Q: The target is ribosomal RNA small subunit methyltransferase A from Gammaproteobacteria.

Target sequence: MKRRPRLGQHFLTDASVIQQIISTAAPGAGEHFVEIGPGRGALTGPLLSRGAVVHAVEIDPALAQELRERFPHERLSVHLADALEFDYSALEGIGVPDARLRLIGNLPYYLSTPLLFRLLQSAAGFRDMTVMLQREVAERLCASPGSGRYGRLSVTAAARCHAEPCFSVAPRAFEPRPRVHSMVVRLTPNSRYRIRRPDAFDRVVRQAFSQRRKTIANALRGLANKEQITAAGIDPTQRPEQIPVKAYLRLSEHLD

Starting minibinder: MFYEEFKLLSEKEQEELEEIFEAYNREGSKALDKVEKRLKKMIKKQKNPEAKKFLEKVRDLLF

Predicted complex (target, then binder):
């Protein structure tokens, strides 16, 4: 009985959608999954049935206890924690040292973007991440330069992962129903880009998109001068949404 | 963080913050300045120090 479920978790109830998410994630026996926001265990049960070792991260003590009671399973660990603050790196090496964790989650809609930023910081520790998001957030995650959705999330994700939209999910698959369609997205970390200066990169991108209506030269005042911007191959008169990920990476390497 | 701290807000404030999150996710890159202004206004009006710290944390997470 959660008051205001729209800000909280929308519980996945449609059996065919649950099966499709599990088939998309394709869990293998003995593989370690972090599950974010397990709720009442709609994905938890099927993951365990496929032989996965599940680390469920749940902030609600009542749901965490309910989950433990429903699945008194040796392969389930329920971590009562805030997913935004959880130390995912603490789970690295718990299983086979040369096998990376996998992630799955029906992300709470109100926190999906902050959670994605948090997960992207830990992306190299995951083999892949299968997440359900509001369609609009998924579009922003996957957006290309120049599109209306291209922003900080787009640049941050593309620098670290390949983001693949998998399938759409209608509101009727949830209780309570969300207002909008959802999208299942797979994120796969890749090494296409080397982020040599992660803190500088994050500062450049954050500042650029905080002032998106300005030219990049004006948006980055105090952080990068026109000479540094030009050395990165960027026209100083462009707006932040016109600049590709690789150019932001090069710029971060030219900062003092 | 979110569950317990969110309950520090009044019901009307909870509704406003929910609308801010929905707008943040819906608007994408084009109108985030307007969304941030809404959140800053909430912060400025907030009289409960713990609730105010929570809202500032939300601002830092989003912007």

A: Every structure and binding effect here is computed, not measured.

Q: Are binder substitutions N25->F and K30->Y a good idea or a bad one?

A: A bad one: predicted binding drops sharply. N25, in helix 2, hydrogen-bonds to the target's T113, Q134 and Y109 backbone, while K30, in helix 3, only grazes target R212 and R213. Phenylalanine cannot make those bonds, a plausible cause, but the variant cannot be placed reliably and neither substitution is isolated. The starting design remains the baseline.

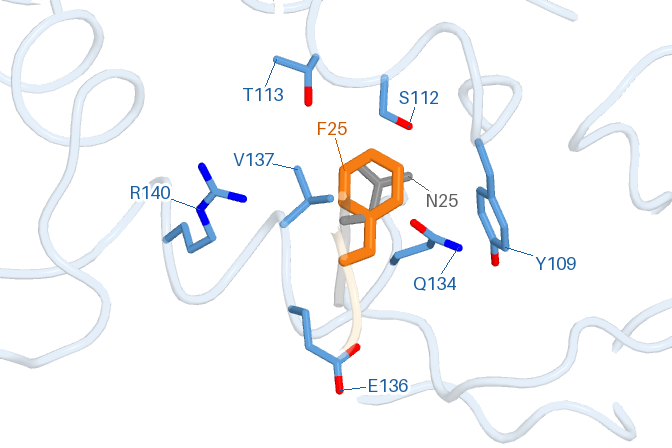
N25->F near target Y109, T113 and Q134, with the old side chain gray, the new one orange and target residues blue. Only one of the repeated predictions is pictured each time, with dashes for its possible hydrogen bonds; the text goes by what most predictions agree on, which may be fewer bonds.

Q: Does G28->P make a better or a worse binder?

A: A better one by prediction, and it becomes the baseline. In this loop, glycine skims target R149, and proline skims G148 too. Such light contacts explain little; proline may help by stiffening the loop.

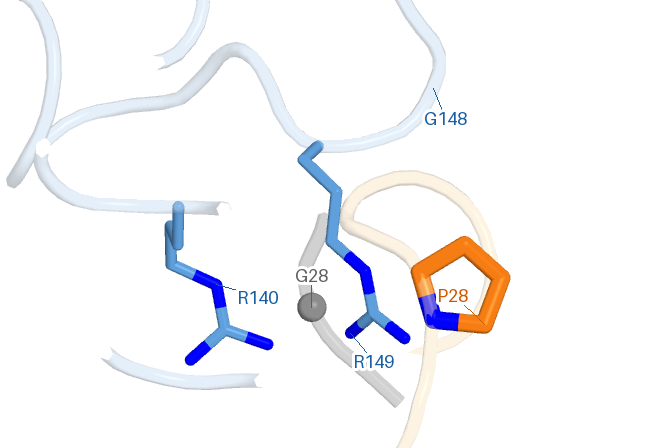
G28->P beside target R140, G148 and R149.

Q: What's the verdict on Y3->L with Y24->H?

A: Neutral: modelled binding is about the same, so the baseline stays. In helix 1, position 3 keeps target I59 but loses R6 and L7. In helix 2, histidine preserves tyrosine's packing against target T113 and its backbone bond to R140. Binder D60 and F63 lose their backbone bonds to target R206.

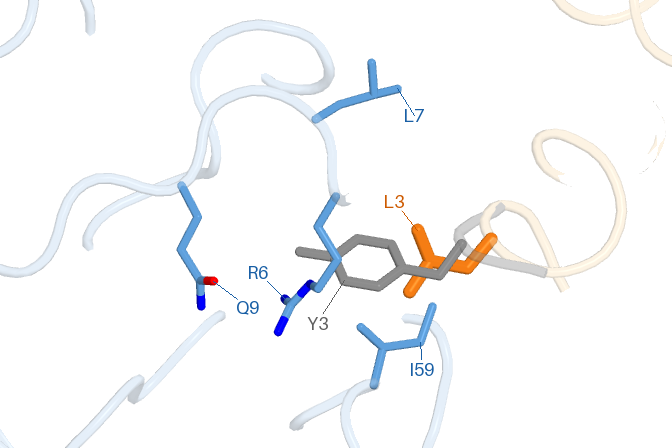
Y3->L with target R6, L7 and I59.

Q: F21->M plus R26->Q: good idea or bad?

A: Good: predicted affinity rises, and both join the baseline. Both lie in helix 2. Methionine stays against target Y110 but leaves L111. Glutamine keeps the backbone bond to target R149 and adds a hydrogen bond to E136. Binder E22 also trades its salt bridge with target R179 for contacts with Y110 and Q134. Shedding positive charge near the target's arginines may help, though the credit cannot be divided.

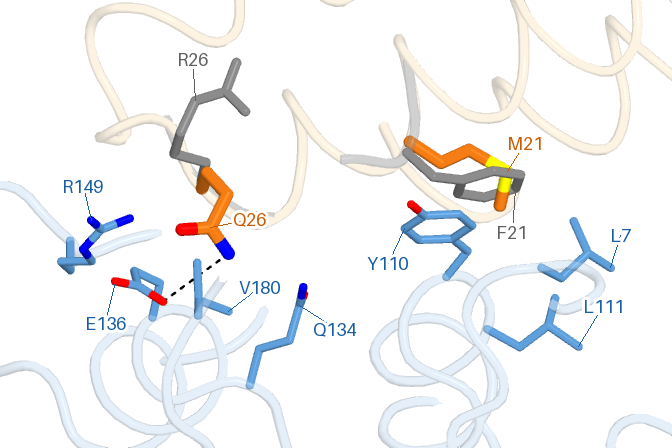
F21->M and R26->Q with target Y110, L111, E136 and R149.

Q: Is the binder better or worse with M1->N and S29->V?

A: Better, the predictions say, so both carry forward. The N-terminal residue shifts from target D82 to I59. In helix 3, valine gives up serine's bonds to the target's R149 and Y150 backbone, keeps the backbone bond with G148, and nestles against R149, G151 and R212. Binder E36 gains a salt bridge to target R212. Nonpolar packing may suit this loop, although position 1 could contribute.

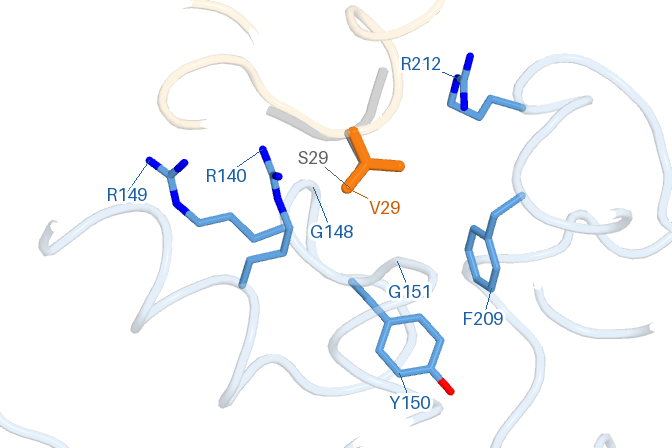
S29->V among target G148, R149, G151 and R212.

Q: What's the verdict on Y24->R?

A: Strongly unfavourable, with far weaker predicted binding. The backbone bond to target R140 survives, but the packing against T113 goes and a positive charge now sits near R140. Repulsion and lost packing probably both matter, since histidine kept that packing and was tolerated.

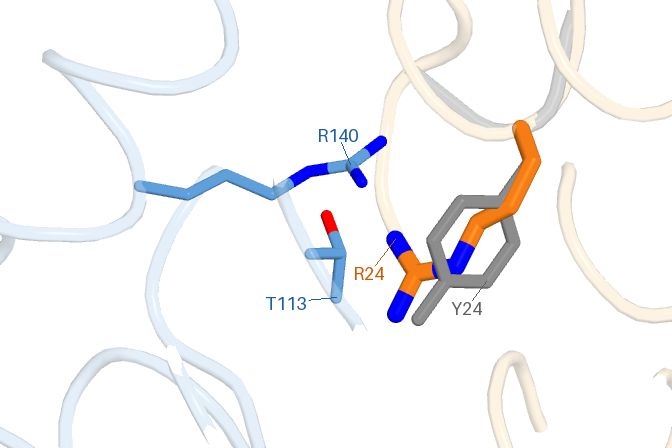
Y24->R beside target T113 and R140.

Q: Is it a good idea to go back, with Q26->R and V29->S?

A: No, computed binding drops, so the baseline stands. Arginine bonds through its backbone to target R149 but loses E136. Serine swaps valine's packing for hydrogen bonds to target Y150 and R212, and binder E36 loses its salt bridge. This round supports Q26 and V29 as a pair.

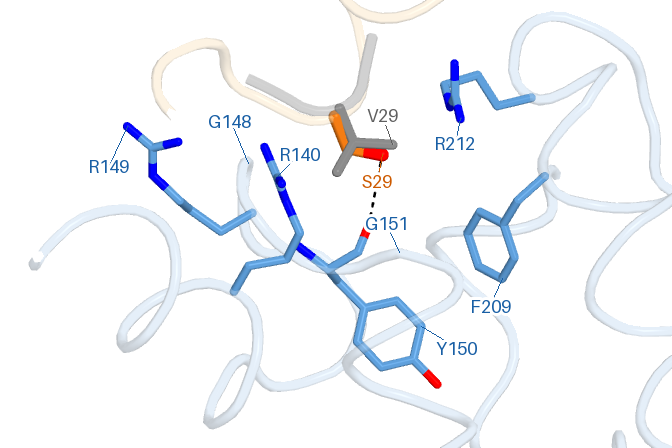
V29->S near target G148, Y150 and R212.

Q: Better or worse with E27->Q and D33->N?

A: Neither; predicted binding stays comparable, and the pair is set aside. Loop residue 27 adds a backbone bond to target R149. In helix 3, position 33 loses its salt bridges to target R212 and R213, and binder E36 loses its own. These bridges may contribute little, or the new bond may compensate.

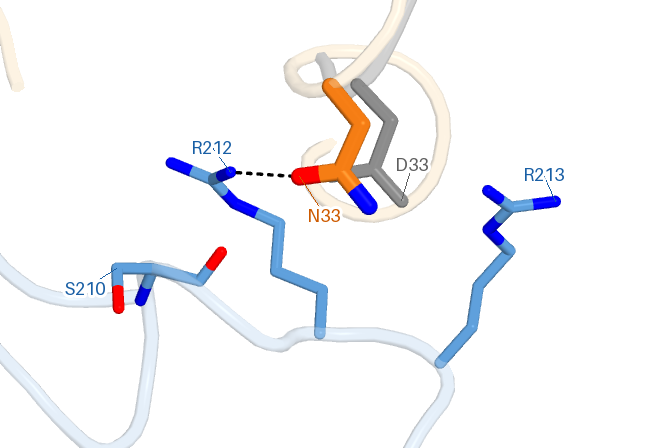
D33->N with target S210, R212 and R213.

Q: What's the verdict on F2->W?

A: Unfavourable, with weaker binding expected, so F2 stays. In helix 1, it fits against target L7, L84 and L111. Tryptophan reaches target Y110 but loses L7, while hydrogen bonds from binder E18 and Q26 disappear. The larger ring may unsettle the overall fit.

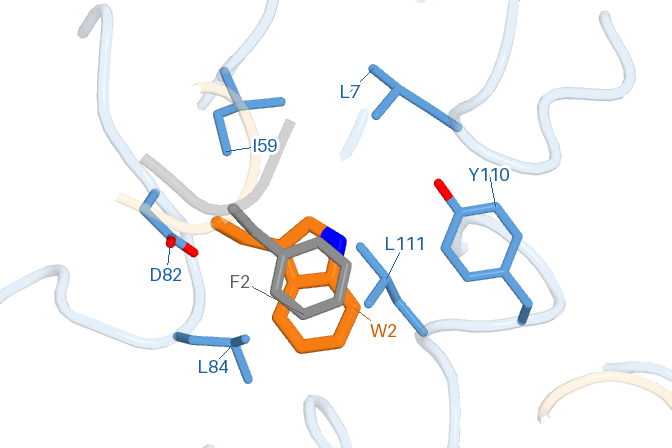
F2->W among target L7, L84, Y110 and L111.

Q: N1->W with V29->W: good idea or bad?

A: Bad; predicted binding falls steeply. W1 moves from target I59 to D82, L84 and E85, and binder F2 loses its hold on D82 and L84. W29 leaves target R149 and reaches F209 and E241. Either bulky ring could be displacing better contacts, and neither is kept.

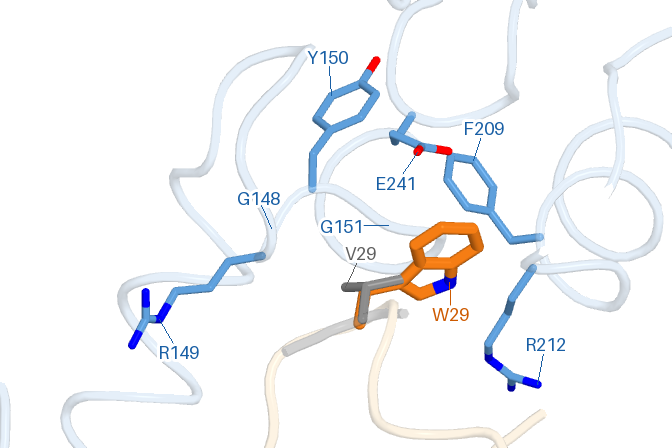
V29->W near target R149, F209, R212 and E241.

Q: Does Y3->L alone make the binder better or worse?

A: Neither; it is comparable in the model, and Y3 stays. Leucine retains target I59 and exchanges R6 for the target's D60, suggesting that an aromatic ring is optional here.

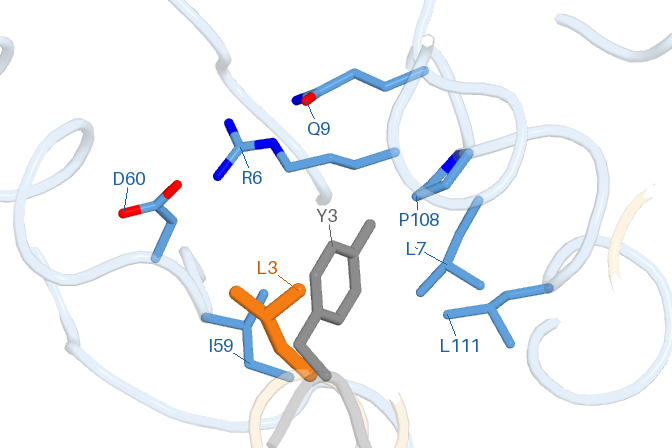
Y3->L beside target R6, I59 and D60.

Q: What's the verdict on M21->W with L32->Y?

A: Very unfavourable: predicted binding is far weaker, and both are dropped. Tryptophan adds a bond to the target's Y110 backbone and packing against L111 and P114. In helix 3, tyrosine replaces leucine's contact with target R212 by a hydrogen bond to R140. The contacts don't explain so large a loss, though added bulk might.

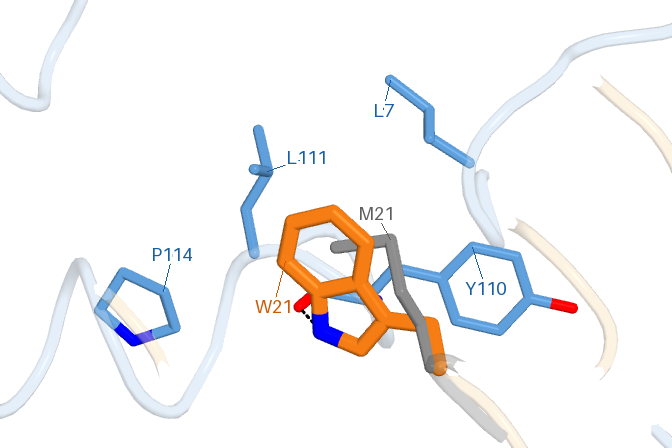
M21->W with target Y110, L111 and P114.

Q: Is D33->S a good or a bad idea?

A: Neither, really. Computed binding holds steady, as does the baseline. Serine still touches target R212, but the salt bridges from binder positions 33 and 36 vanish, along with L32's packing. Those bridges again look dispensable.

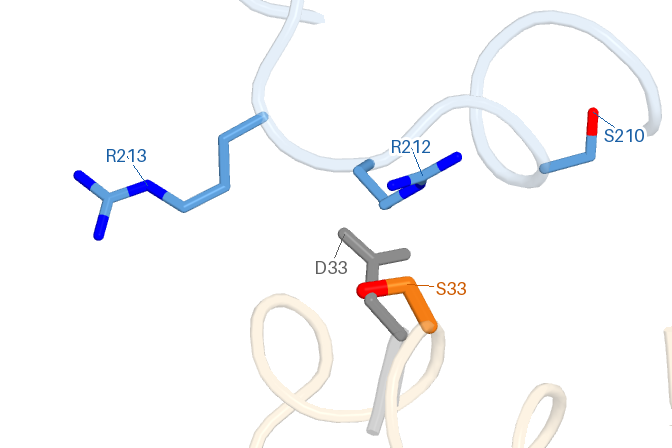
D33->S near target S210, R212 and R213.

Q: Better or worse with V29->I?

A: Comparable, by prediction, so valine remains. Isoleucine keeps the same contacts and also touches target R140 and Y150. A modest branched side chain seems sufficient.

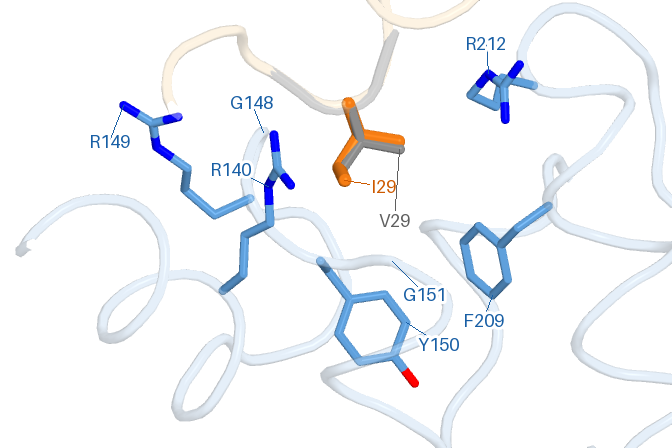
V29->I among target R140, R149, Y150 and R212.

Q: What's the verdict on E18->N with D60->S?

A: Unfavourable: modelled binding weakens. In helix 2, the shorter asparagine still meets target Y110 but loses the bond to L7's backbone. Binder E22 and Q26 also lose their bonds to target Q134 and E136. In helix 4, serine preserves the backbone bond to target R206, so position 18 is the likelier cause, though it isn't isolated.

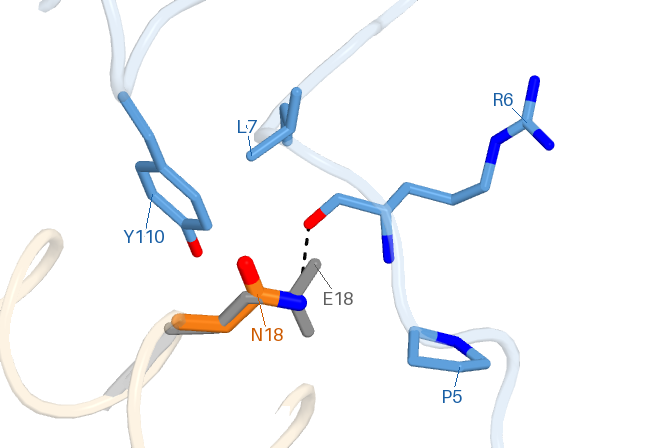
E18->N beside target L7 and Y110.

Q: Y3->F: good idea or bad?

A: Neither; expected binding hardly moves, and the baseline stays. Like leucine, phenylalanine rests against target I59 and D60, so tyrosine's hydroxyl appears unnecessary.

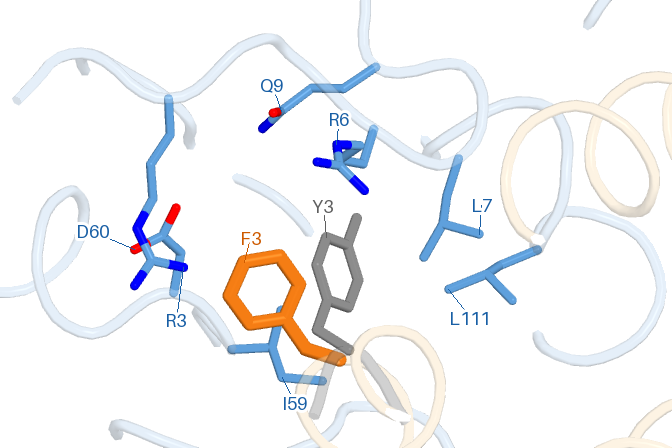
Y3->F with target R6, I59 and D60.

Q: Which design comes out best?

A: The one carrying M1->N, F21->M, R26->Q, G28->P and S29->V. It is predicted to bind far better than the start, with a confidently modelled interface.

Its sequence: NFYEEFKLLSEKEQEELEEIMEAYNQEPVKALDKVEKRLKKMIKKQKNPEAKKFLEKVRDLLF

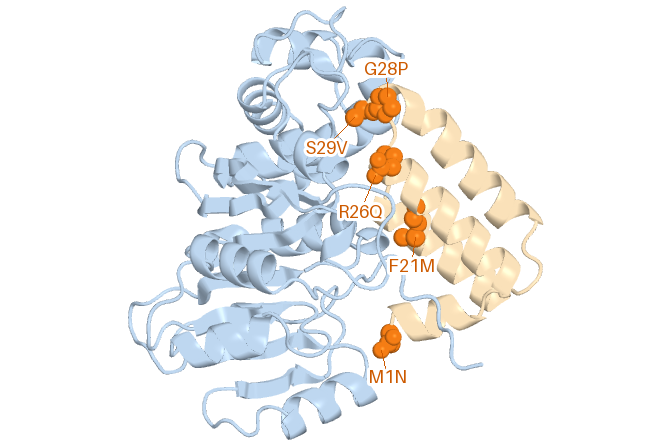
The final complex, with the target pale blue, the binder pale orange and changed side chains as orange spheres.

Q: What does this target want from a binder?

A: The predictions favour moderately sized nonpolar side chains: F2 against the target's leucines, M21 on target Y110, and valine or isoleucine at 29 against the target's G148 loop, preceded by proline. They also favour a ring at 24 and polar E18, N25 and Q26, bonding to the target's L7 backbone, Q134 and E136 respectively. The evidence for those polar residues and M21 comes from paired substitutions.

Positions 3 and 33 appear tolerant. The predictions argue against positive charge at 24, near target R140, and against extra bulk: every round introducing tryptophan fares worse, even when it adds contacts.